The target is axonemal dynein light intermediate polypeptide 1: PPSRPRTAAAAASAKEPQEILNAILPPRTWEEDNRLWVQEVSSAPSTRLDVVQLQEQLDLKLQQRQARETGICPVRRELYSQCFDELIRETTINCAERGLLLLRVRDEIQMTIAAYQTLYESSIAFGMRKALQAEQGKSDMEKRIEELEEEKRELERLVSEEKAKCEAIEKRESERRQIEEKKHTDEVQFLKRTNQQLKAQLESIIAPNK

The starting binder is a 76-residue minibinder: MSEDDFEELKELIDAFEEFIKEKLYEIIKIIADFFDPDDPPGADEASSKLISLLKQMLEEAYEFDEEIIDFLESVS

Co-folded model of the target and the binder:
């Protein structure tokens, strides 16, 4: 038997996963051997095993590529970024709003570690100039703090909006499920009454003494 | 900037990198529960756990930013 499309409401409830994924995790392009290469993130659904194995894969790759345990390590940063991207991909397929939240956290973490890297690299070369660069670094960090406080307030607003959307979706699904259960219950009650009526009709035929 | 100041900055960096690692593992565990075929959390529970963790991560990242500012003030 052929499957039929869901109602227009069900079909219209989701955007194409690949379009959403490409917006959140843009495709990468490069040229190699006079060819243009494009790498897109996968829209394939994930299983629980895929997610659980991500931790083991991260640990294995950190060991294989000899990432440093301390200090700033480009290999570790690359591997953590890859892990974040995979988590964002998997979360976005499940719920785009949660993927966007995770993306914002990743961006904030990247900005913080870039600030630390700048300070660390500057401190190696900075000894005699530290008053000037420390004053500049402090000014940059104060601006960063103001930006982060503004972004924190905006993210709290966005989280509140997303929570309201999730609650609205949950309420619609709960109402839909309640309607379905009521229809089922009504069908059972209708069948019971019909069965009782047929039994009564049968009994009146079988034993008609009046 | 003294040798002690340099070591303090290195310790802040190491603490932040460990924080990132710990939070990555926590996110993996939460997302794995979303895909549990036998006992998945309800949609409200799953969303609440992830939003709470992400909010905590952002607040802690802001605290690390404050530590950067405190460090700059201490070395000036």
């Amino acid at each position: 038997p052929p499957s039929r499309p869901r109602t227009a409401a069900a079909a219209a409830s989701a955007k194409e996963p690949q379009e959403i994924l490409n917006a959140i995790l843009p495709p990468r392009t490069w040229e190699e051997d006079n060819r243009l290469w494009v790498q897109e993130v996968s829209s394939a659904p994930s299983t629980r095993l895929d997610v659980v194995q991500l931790q083991e894969q991260l640990d294995l790759k950190l060991q294989q590529r000899q990432a440093r345990e301390t200090g700033i390590c480009p290999v570790r940063r690359e591997l953590y970024s890859q892990c974040f991207d995979e988590l964002i991909r998997e979360t976005t397929i499940n719920c785009a709003e949660r993927g966007l939240l995770l993306l914002r956290v990743r961006d904030e973490i990247q900005m913080t570690i870039a600030a630390y890297q700048t300070l660390y690299e500057s401190s190696i070369a900075f000894g005699m100039r530290k008053a000037l660069q420390a004053e500049q670094g402090k000014s940059d960090m104060e601006k960063r703090i103001e930006e982060l406080e503004e972004e924190k307030r905006e993210l709290e607003r966005l989280v509140s909006e997303e929570k309201a959307k999730c609650e609205a979706i949950e309420k619609r699904e709960s109402e839909r499920r309640q309607i379905e259960e009521k229809k089922h219950t009504d069908e059972v009650q209708f069948l019971k009454r019909t069965n009782q009526q047929l039994k009564a009709q049968l009994e009146s035929i079988i034993a008609p003494n009046k | 900037m003294s040798e002690d100041d340099f070591e303090e900055l290195k310790e802040l960096i190491d603490a932040f990198e460990e924080f990132i690692k710990e939070k990555l593992y926590e996110i993996i565990k939460i997302i794995a529960d979303f895909f549990d075929p036998d006992d998945p959390p309800g949609a409200d529970e799953a969303s609440s756990k992830l939003i709470s963790l992400l909010k905590q991560m952002l607040e802690e990242a802001y605290e690390f930013d404050e530590e950067i500012i405190d460090f700059l003030e201490s070395v000036s």

The site is a long, mostly helical surface. The binder's first helix runs from target Tyr120 and Tyr116, past Tyr80 and Leu87, to Val51 and Arg48, while its second follows target Leu101, Val105 and Glu108. All structures and outcomes here are computed, and none has been tested by experiment.

## Design 1: Phe16Leu

Phe16Leu in the binder's first helix is predicted to be neutral. Leucine loses target Ile109 but still meets Thr112, Ile113 and Tyr116, so a smaller hydrophobe seems sufficient. The starting binder remains the current lead.

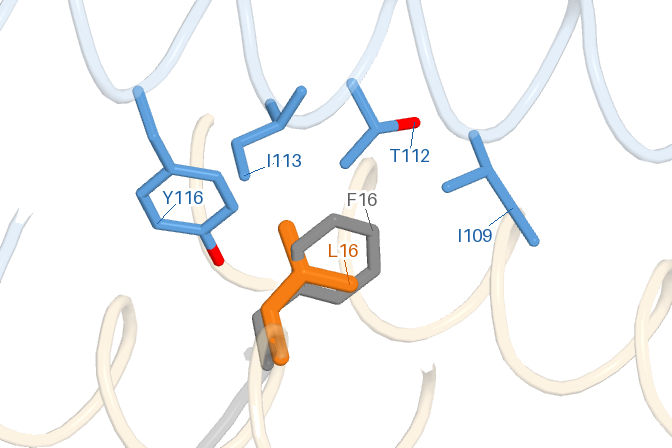
Phe16Leu beside target Ile109, Thr112, Ile113 and Tyr116, with the old side chain gray, the new one orange and target residues blue. Here and below, any dashes link polar atoms that lie close in one sampled model; some don't hold up in repeat predictions, and the text doesn't count them.

## Design 2: Ala32Val

With Ala32Val, late in the first helix, predicted binding is unchanged. Valine keeps the backbone hydrogen bond to target Arg48 and the contacts with Arg48 and Val51, and adds Val52. That extra nonpolar contact apparently counts for little, and alanine stays.

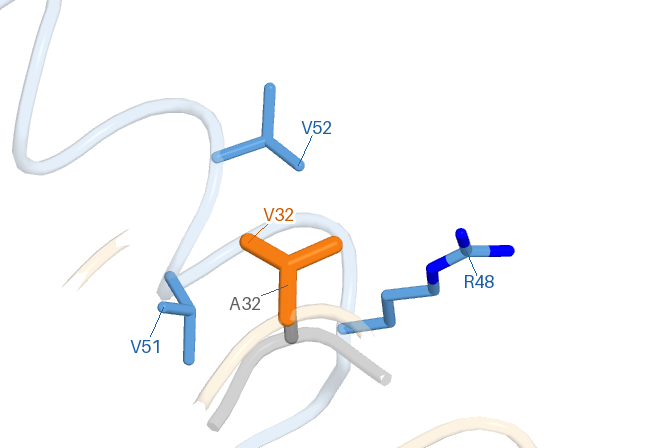
Ala32Val with target Arg48, Val51 and Val52.

## Design 3: Met1Thr

Met1Thr ranks level with the current lead and is set aside. Methionine, in the binder's terminal loop, rests against target Ser123, whereas threonine has no lasting partner. This peripheral contact looks dispensable.

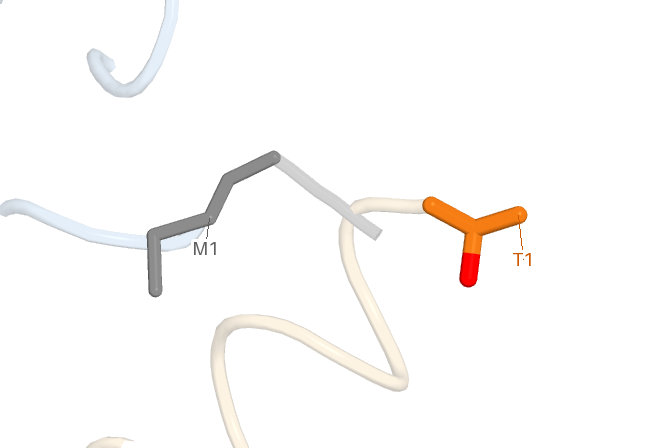
Met1Thr, with the old binder superposed on the new pose and no target residue near enough to draw.

## Design 4: Leu58Ala

Trimming the binder's second helix with Leu58Ala makes no difference to predicted binding. Leucine lies against target Val105 and Glu108, and alanine holds on to neither, which suggests that these contacts bear little load. The lead keeps leucine.

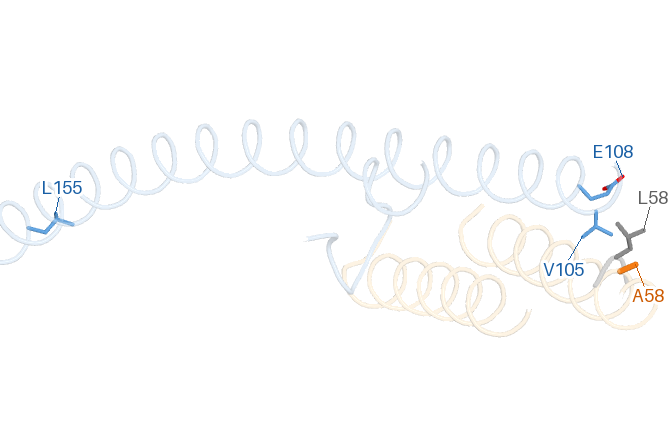
Leu58Ala with target Val105, Glu108 and Leu155.

## Design 5: Leu24Arg

Leu24Arg, midway along the first helix, is predicted to diminish binding and is dropped. Leucine sits among target Tyr80, Cys83 and Phe84. Arginine leaves the last two, touches target Leu58 and hydrogen-bonds to Gln55 and Tyr80, while binder Phe6 and Leu9 lose contacts farther off. The new bonds probably cannot repay putting a charge in a hydrophobic patch.

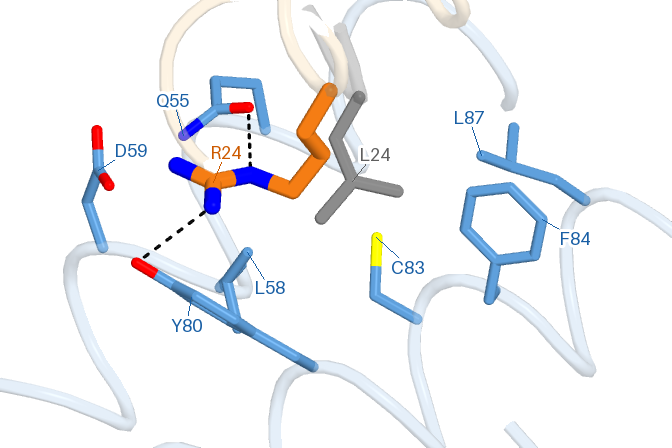
Leu24Arg among target Gln55, Tyr80, Cys83, Phe84 and their neighbors.

## Design 6: Tyr25Gln

Next door, Tyr25Gln is predicted to be neutral. Tyrosine lies against target Gln55 and hydrogen-bonds to Asp59, while glutamine only grazes Gln55. Neither the ring nor its bond seems essential, though the lead retains them.

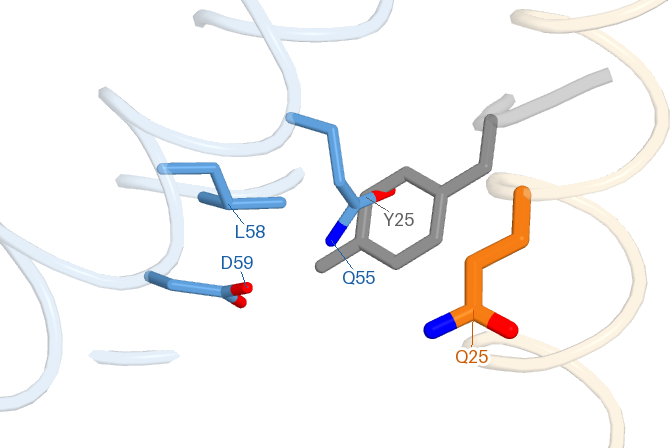
Tyr25Gln with target Gln55, Leu58 and Asp59.

## Design 7: Ile51Leu

The second-helix replacement Ile51Leu leaves the ranking where it was. Isoleucine rests on target Leu101, and its isomer merely brushes it, so an exact fit appears unimportant here. Isoleucine stays.

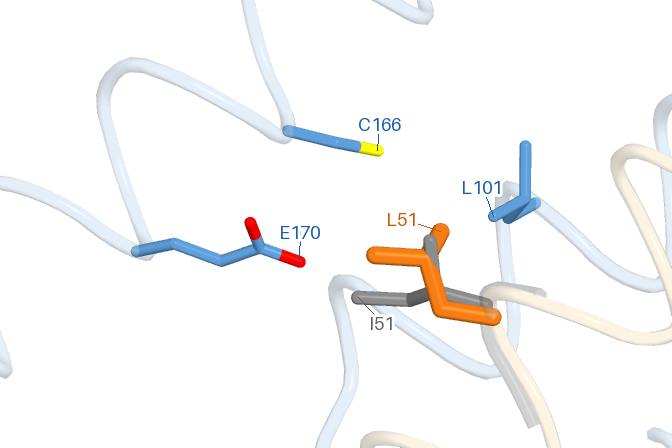
Ile51Leu near target Leu101, Cys166 and Glu170, with the old binder superposed on the new pose.

## Design 8: Ala43Met

Predicted binding is about the same with Ala43Met, which is not kept. Early in the second helix, alanine skims target Arg98, and methionine skims both Asn94 and Arg98. The longer side chain seems to find nothing to settle into.

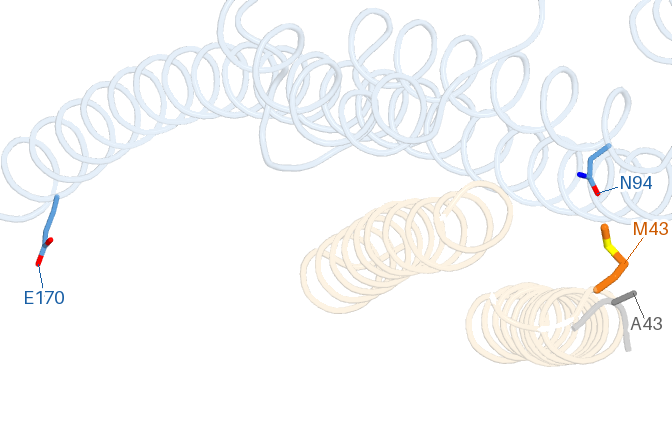
Ala43Met with target Asn94 and Glu170.

## Design 9: Glu17Pro

The Glu17Pro design ranks lower and is discarded. Glutamate makes only glancing contacts, including target Arg76 and Tyr80. Proline meets Arg76 and Tyr116, but the pose shifts, pulling binder Met1 off target Ser123 and binder Phe6 off Tyr120 and Ile124. Proline lacks a backbone amide hydrogen and likely distorts the first helix; losing a negative charge near Arg76 may also matter.

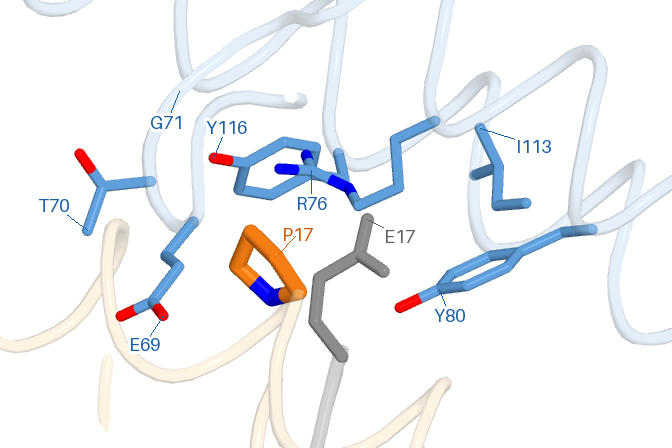
Glu17Pro with target Gly71, Arg76, Tyr80, Tyr116 and nearby residues.

## Design 10: Ala32Gln

Ala32Gln is predicted to bind more tightly and becomes the current lead. Like alanine, glutamine touches target Val51 and makes the backbone hydrogen bond to Arg48. It gives up packing against Arg48, but reaches Val52 and hydrogen-bonds to Gln55. Valine also reached Val52, with no predicted benefit, so the new hydrogen bond is the likelier cause, although contacts change elsewhere too.

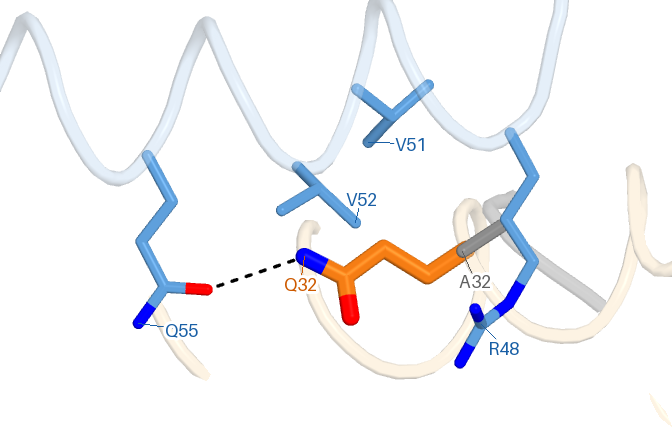
Ala32Gln with target Arg48, Val51, Val52 and Gln55.

## Design 11: Leu9Gln

Predicted binding is weaker with Leu9Gln, so the lead keeps leucine. In the first helix, leucine lies against target Tyr116 and Leu119. Glutamine leaves Tyr116 and hydrogen-bonds to Ser123 and the Leu119 backbone, while binder Phe6 loses target Tyr120 and Ile124. Polar bonds seem a poor exchange for this hydrophobic packing.

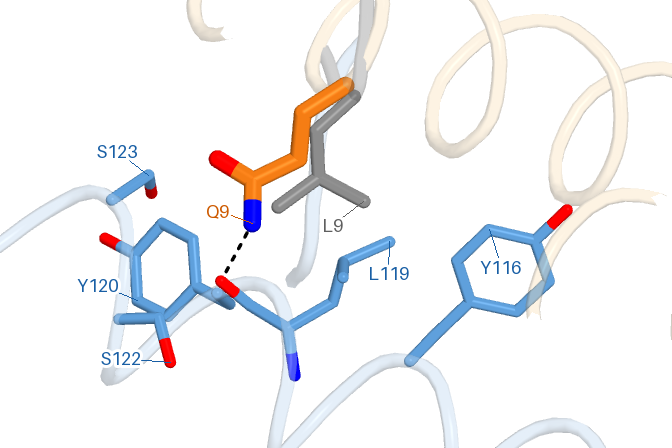
Leu9Gln with target Tyr116, Leu119, Tyr120, Ser122 and Ser123.

## Design 12: Leu54Phe

In the binder's second helix, Leu54Phe is predicted to be deleterious and is not adopted. Both side chains meet target Leu101, Leu102 and Val105, so the contacts do not explain the result. A bulky, rigid ring may fit less comfortably on this aliphatic surface.

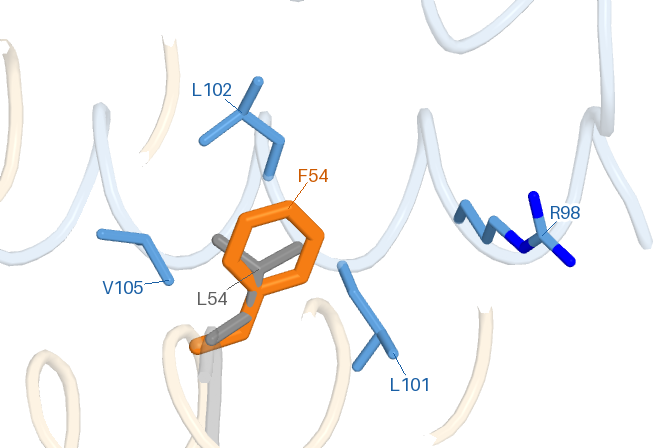
Leu54Phe with target Arg98, Leu101, Leu102 and Val105.

## Design 13: Ala61Ile

Ala61Ile is predicted to boost binding greatly and joins Gln32 in the current lead. From the second helix, alanine only grazes target Glu108 and Thr112. Isoleucine sits firmly against Glu108, which binder Tyr62 now leaves. It plausibly fills a gap beside the nonpolar stem of the glutamate, though so small a change in contacts hardly explains so large an effect.

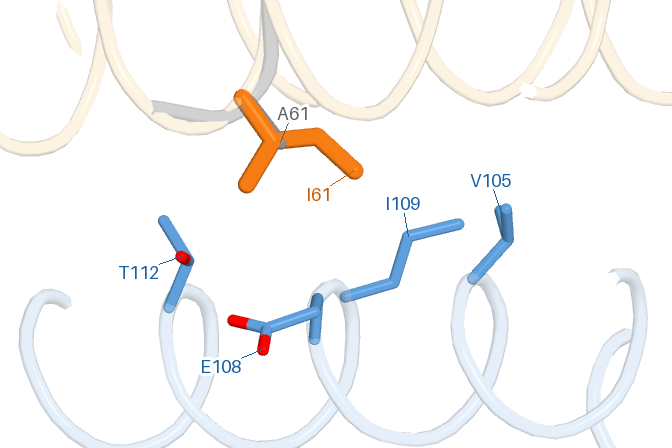
Ala61Ile with target Val105, Glu108, Ile109 and Thr112.

## Design 14: Leu54Met

Leu54Met ranks alongside the current lead, which keeps leucine. Methionine meets the same target residues, Leu101, Leu102 and Val105. Its flexible chain may adapt where the phenylalanine ring could not.

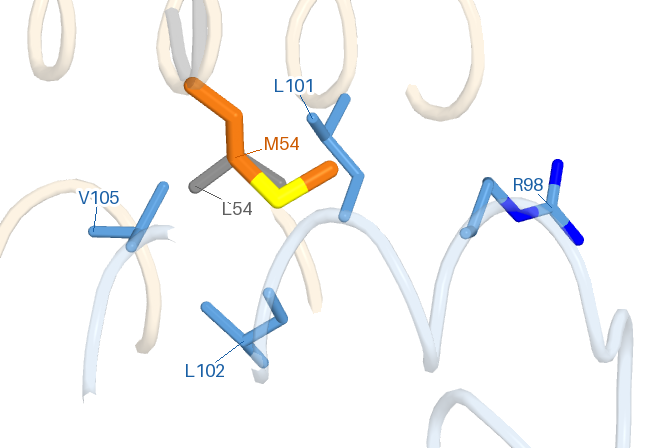
Leu54Met with target Arg98, Leu101, Leu102 and Val105.

## Design 15: Lys55Asn

Lys55Asn has no appreciable effect on predicted binding and is left out. This second-helix lysine has no stable partner on the target, and asparagine just brushes Leu101. The position seems too marginal for its charge to matter.

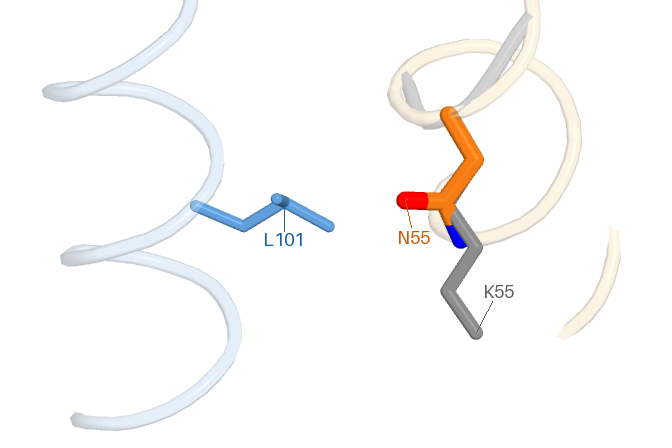
Lys55Asn near target Leu101.

## Design 16: Leu12Gln

Leu12Gln, in the first helix, is predicted to be neutral, and leucine stays. Glutamine preserves the contact with target Tyr116 and adds a hydrogen bond to it. Unlike glutamine at binder position 9, it holds on to that tyrosine, which may explain why it is tolerated.

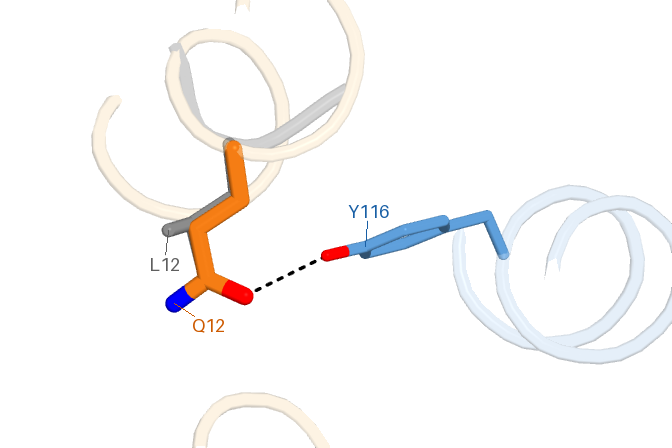
Leu12Gln beside target Tyr116.

## The final design

The best design overall carries Ala32Gln and Ala61Ile and ranks far higher than the start, with a confidently predicted interface: MSEDDFEELKELIDAFEEFIKEKLYEIIKIIQDFFDPDDPPGADEASSKLISLLKQMLEEIYEFDEEIIDFLESVS

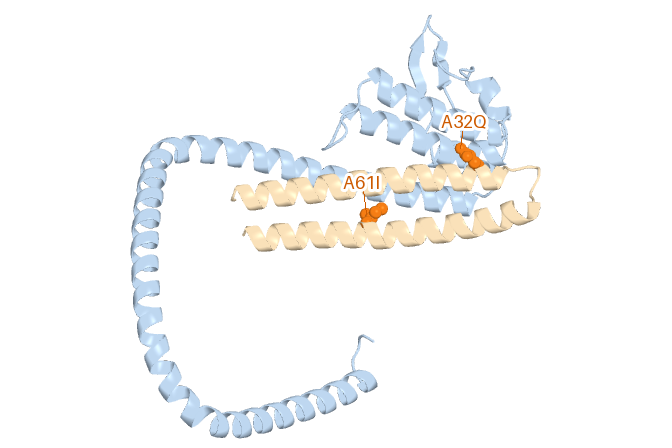
The final complex, with the target pale blue, the binder pale orange and side chains that differ from the start as orange spheres.

## What this target wants

The predictions favor a continuous hydrophobic face on an unbroken first helix. Binder Leu9 covers target Tyr116 and Leu119, and binder Leu24 covers Tyr80, Cys83 and Phe84. Binder Phe6, Ile13, Ile20, Ile28 and Ile31 complete that face in the model, though none was varied, and position 16 accepts phenylalanine or leucine. At position 32, glutamine is favored, probably because it can hydrogen-bond to target Gln55.

On the second helix, the largest predicted gain comes from isoleucine at position 61, against target Glu108. Position 54 prefers leucine or methionine against target Leu101, Leu102 and Val105. Binder positions 1, 12, 25, 43, 51, 55 and 58 tolerate the single replacements tried.

The predictions argue against arginine at binder position 24, glutamine at 9, proline at 17 and phenylalanine at 54. New hydrogen bonds appear useful here only when the hydrophobic packing around them survives.